The target was large ribosomal subunit protein uL24 from Xylella fastidiosa.

Target sequence: MASRIKKGDQVIVIAGKDKGKQGEIIRIDGHRVVVSNVNFVKRHTKPNPQRGISGGLIDREAPIHVSNIKILNPMTGKGDRVGFKILGDGCKLRIFRSTGEVIGA

Starting binder: SEIEKLYEEFKKKYTKKYLKIYKEYEERGQEKAFEDIVDDKLEDVLVERFPNLSWKERLKLSEKYAKKFMKEFKKLYKKLNQ

All structures and binding outcomes described here were computed by a model, and none was measured.

The first step was R28T, in the binder's first helix, and the predicted effect was positive. R28 had rested against the target's H65 and hydrogen-bonded to its N68, but it also held a positive charge near the target's R32. Threonine made no lasting contact, so relief from that repulsion probably outweighed what was given up. This variant became the template, the best design so far and the basis for further replacements.

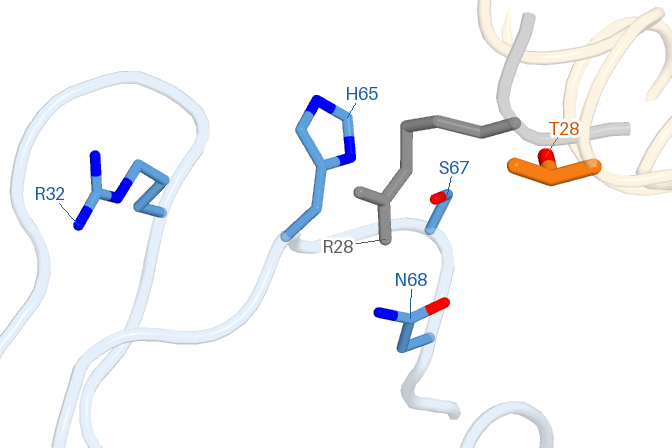
R28T beside the target's R32, H65, S67 and N68, with the old side chain in gray, the new one in orange and target residues in blue. Only one of the repeated predictions is pictured each time, with dashes for its possible hydrogen bonds; the text goes by what most predictions agree on, which may be fewer bonds.

With D40N, in the second helix, computed binding went down sharply. D40 had formed salt bridges with the target's R4, R81 and R97. Asparagine, nearly the same shape but neutral, kept the packing and backbone hydrogen bond to R4 and hydrogen-bonded to R81, yet could form no salt bridges. The charge itself seemed to be what mattered among these arginines, and D40 stayed.

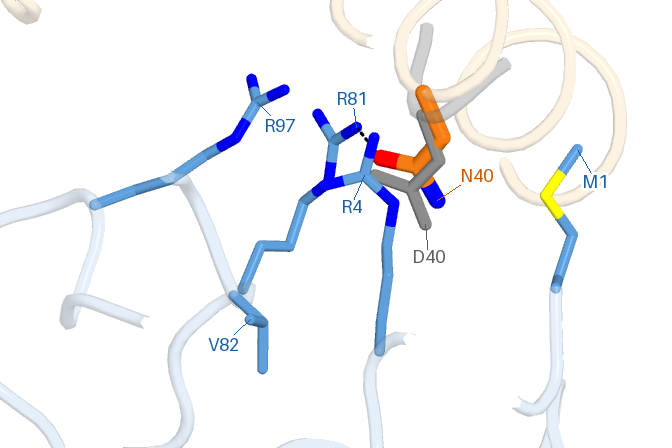
D40N with the target's R4, R81 and R97.

Y25M, D36N, D40H and D44E together made the design far less likely to bind, by the model. In the template, Y25 lay against the target's S67, while the aspartates paired with target arginines. The variant could not be placed reliably on the target. Losing the charges at binder positions 36 and 40 was a plausible cause, though the four replacements could not be separated.

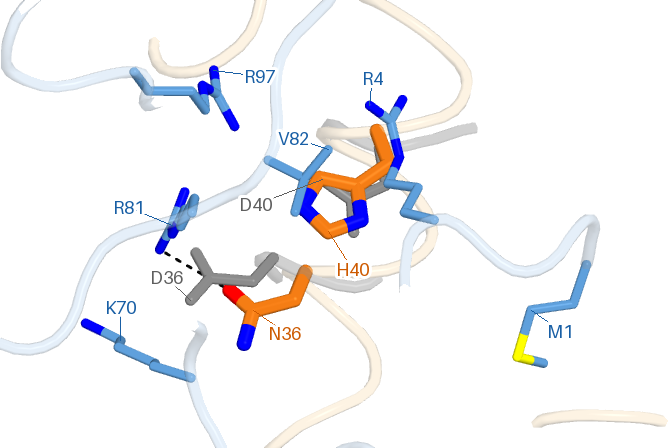
D40H and D36N near the target's R4, K70, R81 and R97.

The next step combined E24K, Q30Y, D40E and K56E, and the modelled interaction got much weaker. The binder's E24 and K56 had no stable partners on the target, whereas its loop residue Q30 had hydrogen-bonded to the target's S67. Glutamate kept the charge at position 40 but may have reached too far for the arginine cluster. With no dependable bound structure, that remained a guess.

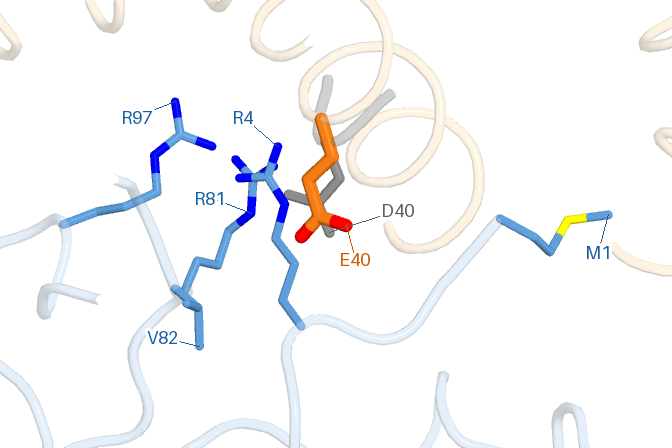
D40E alongside target residues R4, R81 and R97.

V47I, in the second helix, left computed binding essentially unchanged. Isoleucine lay against the target's F84 and I86 just as valine had, while the binder's E43 lost its packing against the target's G83. This hydrophobic patch apparently had room for an extra carbon without rewarding it, and the template kept valine.

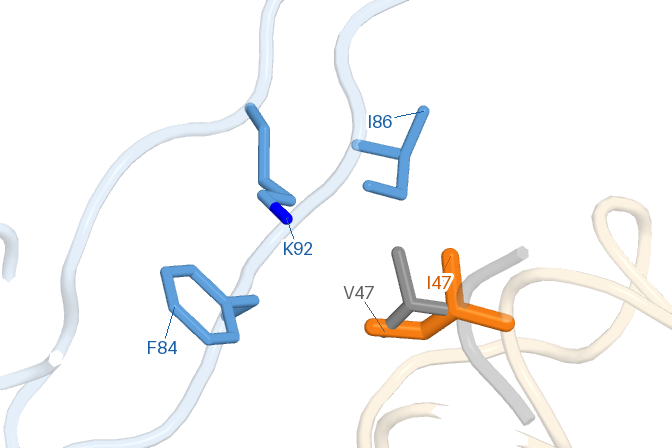
V47I with the target's F84, I86 and K92.

Pairing D36W with D44Q was expected to reduce affinity greatly. Both aspartates sat on the second helix, D36 forming a salt bridge with the target's R81 and D44 with its R4. Neither a bulky tryptophan nor a neutral glutamine could supply that attraction, which may be why the model found no convincing way to dock the variant.

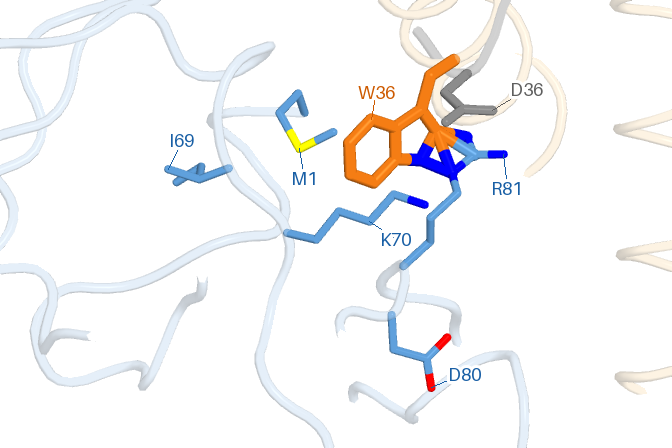
D36W near the target's K70, D80 and R81.

For D44N with W55E, the predicted effect was strongly negative. W55, in the binder's third helix, had spread its ring over the target's K85, I95 and G100. Glutamate would be a poor substitute for that broad, mostly nonpolar surface, and asparagine removed the charge that paired with the target's R4. No reliable complex emerged, and either loss could have been responsible.

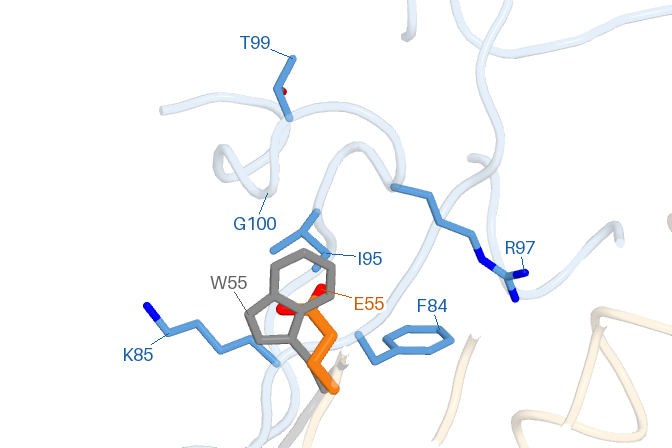
W55E beside target residues K85, I95 and G100.

Computed binding went down with Y18F in the first helix and L53I in a loop. The binder's Y18 had made no persistent contact, whereas F18 touched the target's M1. Position 53 had no steady partner with either side chain. A few contacts shifted elsewhere, but none clearly explained the decline, and the pair was not kept.

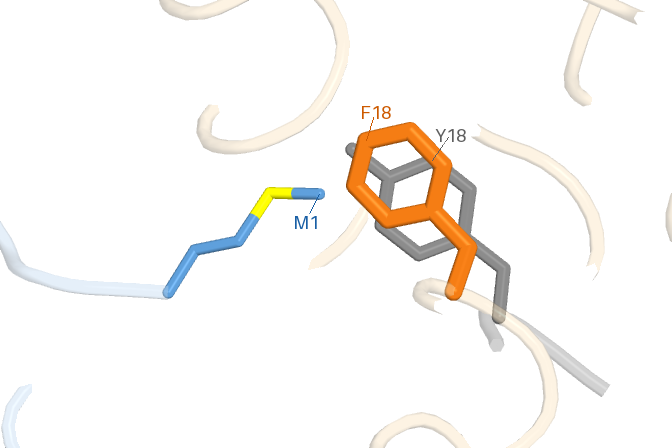
Y18F and the target's M1.

D40E and L59E made the modelled interaction far weaker. L59, in the third helix, had leaned on the target's R97, which was also a salt-bridge partner of the binder's D40. More acid near an arginine might look attractive, but the variant had no trustworthy bound position. The longer side chain at 40 may have fitted badly, or position 59 may have needed a nonpolar surface.

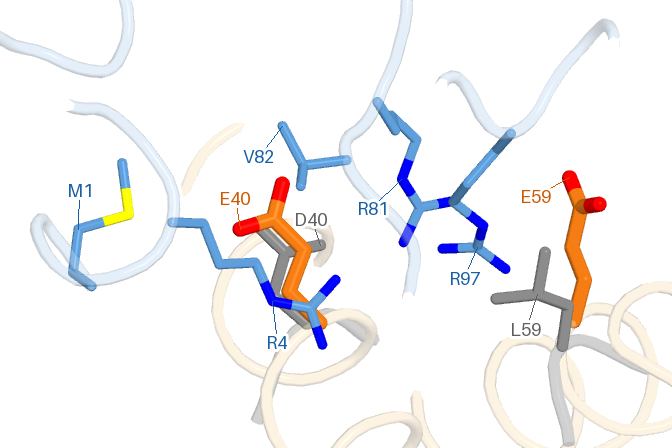
D40E and L59E with the target's R4, R81 and R97.

A step carrying Q30E, D36N, I37L and E43Q was less likely to bind, by the model. N36 kept its packing and backbone hydrogen bond to the target's R81 but lost the salt bridge. E43 had paired with the target's R4 and R97 and hydrogen-bonded to its F84 backbone, whereas Q43 only grazed F84 and R97. The binder's E30 and L37 also loosened their hold on the target's S67 and M1, respectively. Neutralizing two acids probably contributed to the decline.

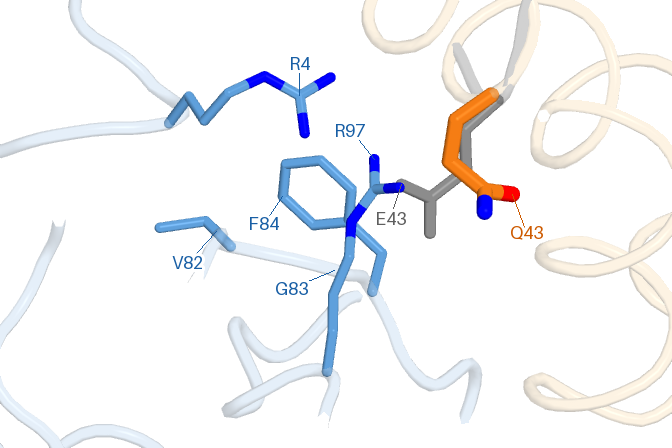
E43Q among the target's R4, G83, F84 and R97.

Q30Y, D40Q, E43Y and W55F sent computed binding steeply down. The set stripped the charges from the binder's D40 and E43, both partners of the target's R4 and R97, and shrank the ring covering the target's I95. The resulting complex was too uncertain to interpret. Given the earlier D40N result, neutralizing position 40 might have been enough by itself.

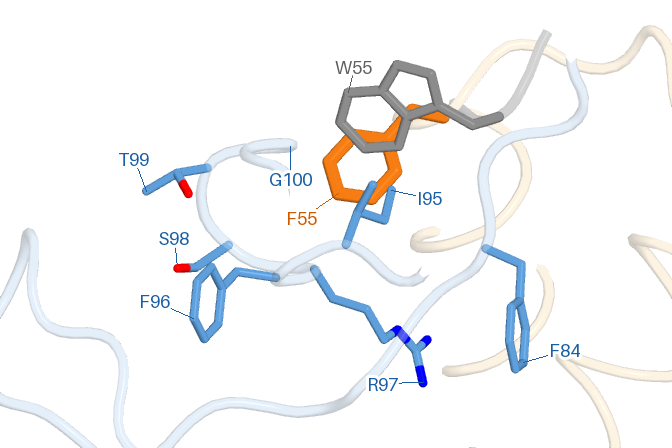
W55F near target residues I95, R97 and G100.

The predicted effect of E63L, in the third helix, was neutral. Neither glutamate nor leucine held a steady contact with the target, which probably explained why so different a side chain mattered so little. Elsewhere, the binder's A33 settled against the target's S67, and its K32 came near the like-charged target residue R81. The template stayed as it was.

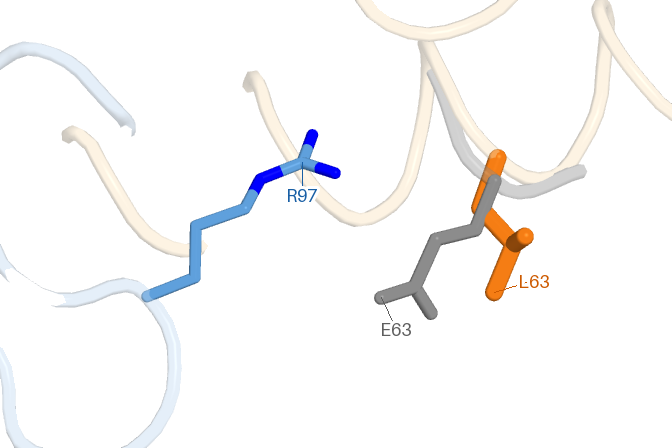
E63L and the target's R97.

Together, Y25H, D36K, E43S and V47L were expected to reduce affinity severely. Lysine put a positive charge where D36 had paired with the target's R81, and serine removed the acid that had reached its R4 and R97. The model could not settle on a bound arrangement, so repulsion and lost salt bridges were likely explanations only.

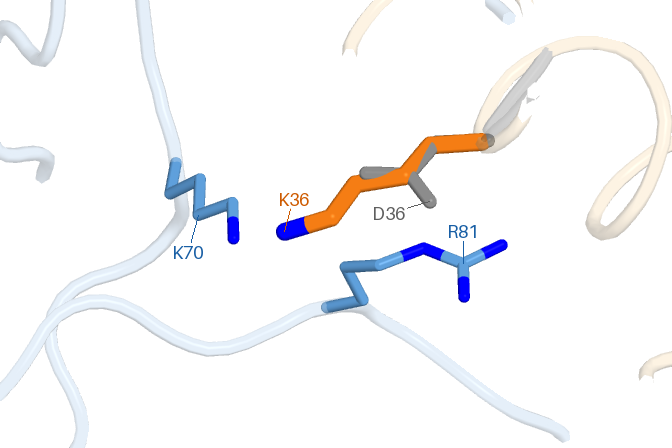
D36K, with the variant laid onto the earlier design's pose, beside the target's K70 and R81.

The modelled interaction got much weaker with D36Y and V47L. Tyrosine preserved the packing and backbone hydrogen bond to the target's R81, but not the salt bridge. Leucine still covered the target's F84 and I86 and also reached its K92. Since packing survived at both sites, the missing charge at binder position 36 was the likelier cause.

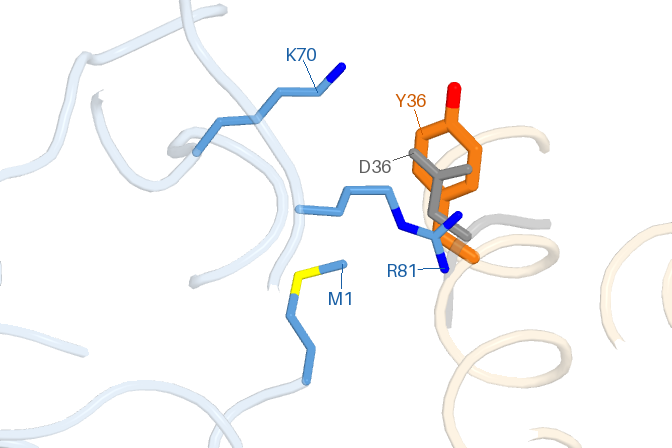
D36Y with target residues M1, K70 and R81.

Q30I, D39L, W55Y and L59N had a large negative predicted effect. D39, on the second helix, had formed salt bridges with the target's R81 and R97, which leucine could not do. Isoleucine likewise could not reproduce Q30's hydrogen bond to the target's S67, and the third helix lost nonpolar surface at 55 and 59. No credible docking remained to show which loss mattered most.

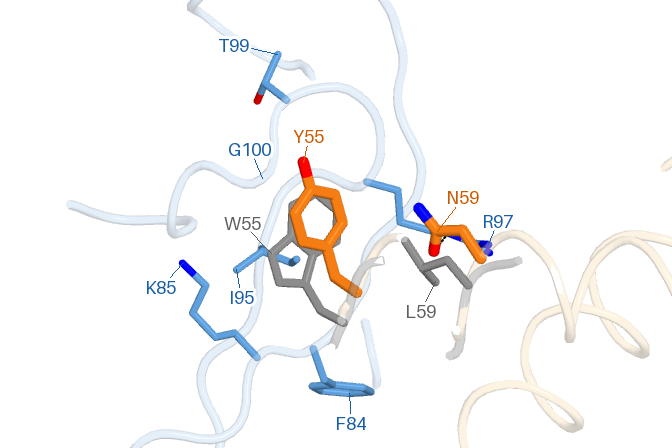
W55Y and L59N near the target's K85, I95, R97 and G100.

Combining V47I with L59F was expected to enhance affinity. Where L59 had touched only the target's R97, phenylalanine also lay against G83 and I95 and made a backbone hydrogen bond to R97. I47 added the target's K92 to its contacts with F84 and I86, while the binder's D40 lost its salt bridge to R97. Because V47I alone had been neutral, the gain probably came from the ring's wider packing, alone or together with isoleucine. Both replacements entered the template.

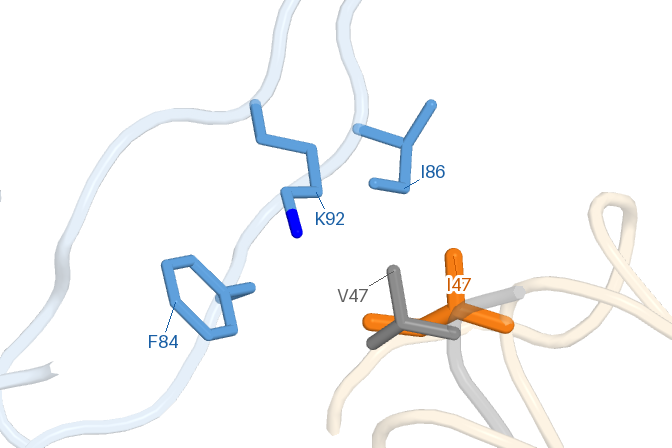
V47I beside target residues F84, I86 and K92.

On this new template, D39E and F59Y made computed binding fall a long way. E39 kept the salt bridges to the target's R81 and R97. Y59 hydrogen-bonded to the backbone of the target's F84, but lost phenylalanine's contact with I95 and its backbone hydrogen bond to R97. The hydroxyl may have displaced the ring, although these modest shifts did not fully explain so large a drop.

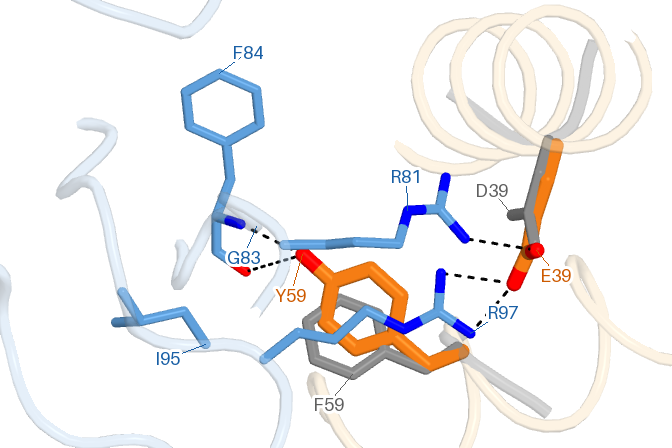
F59Y and D39E with the target's R81, F84, I95 and R97.

With D36Y and E43W, the design was much less likely to bind, by the model. Large aromatic rings replaced acids that had paired with the target's R81, R4 and R97, and no well-defined complex was predicted. Such rings can stack on arginine, but here that apparently could not make up for the lost charges.

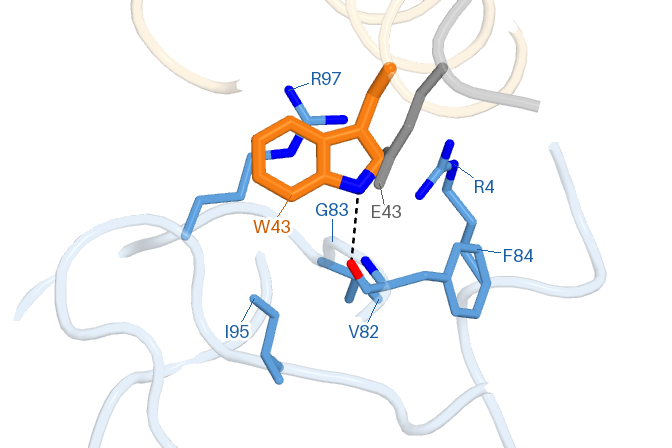
E43W among target residues R4, G83, F84 and R97.

Y18F, E26D, Q30K and K41Q made the modelled interaction stronger. In the template, Q30 now only brushed the target's S67 and N68, whereas lysine, a long and flexible hydrogen-bond donor, bonded to both. Binder positions 18, 26 and 41 had no lasting target contacts before or after. Elsewhere, the binder's E24 gained packing against the target's H65, and its F59 lost the backbone hydrogen bond to R97. K30 offered the most visible explanation, but it was never tested alone. All four replacements were kept.

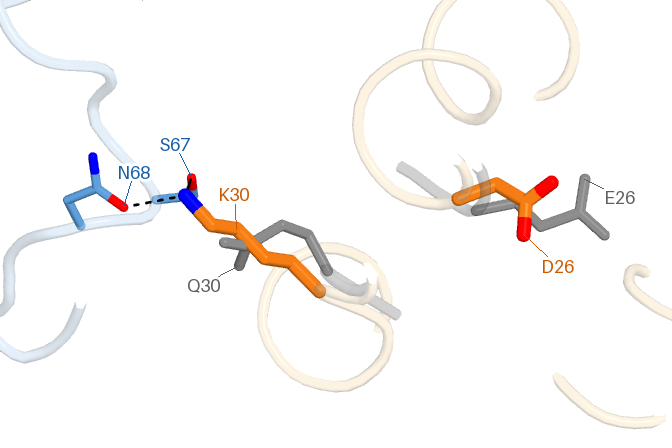
Q30K and E26D with the target's S67 and N68.

That design was the best overall, with predicted binding far stronger than at the start. It carried Y18F, E26D, R28T, Q30K, K41Q, V47I and L59F.

Final binder: SEIEKLYEEFKKKYTKKFLKIYKEYDETGKEKAFEDIVDDQLEDVLIERFPNLSWKERFKLSEKYAKKFMKEFKKLYKKLNQ

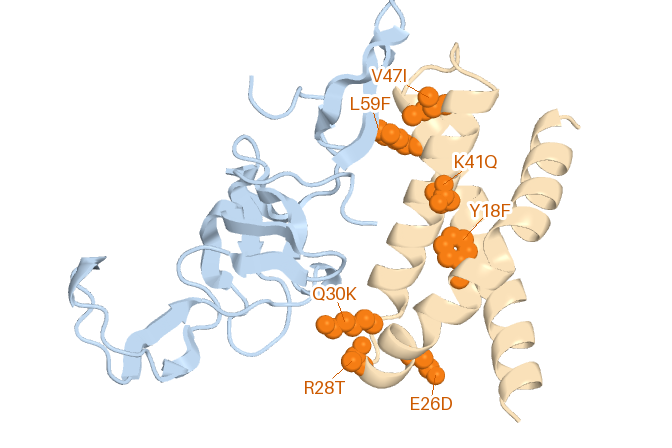
The whole final complex, with the target in pale blue, the binder in pale orange and side chains that differ from the start as orange spheres.

Above all, the predictions favored an acidic face on the binder's second helix, with D36, D39, D40, E43 and D44 meeting the target's R4, R81 and R97. Every step that altered one of these acids lowered computed binding, even when glutamate preserved the charge, although only position 40 was changed in isolation. Beside that face, they favored hydrophobic packing: valine or isoleucine at 47 against the target's F84 and I86, tryptophan at 55 over its K85, I95 and G100, and phenylalanine at 59 against its G83, I95 and R97.

Near the target's H65, S67 and N68, the favored design kept E24, Y25 and A33, with a small neutral side chain at 28 and a hydrogen-bond donor such as lysine at 30. By these predictions, the things to avoid were a positive charge close to the target's R32, neutral, bulky or positive substitutes for the second helix's interface acids and, less certainly, smaller or more polar side chains at binder positions 55 and 59.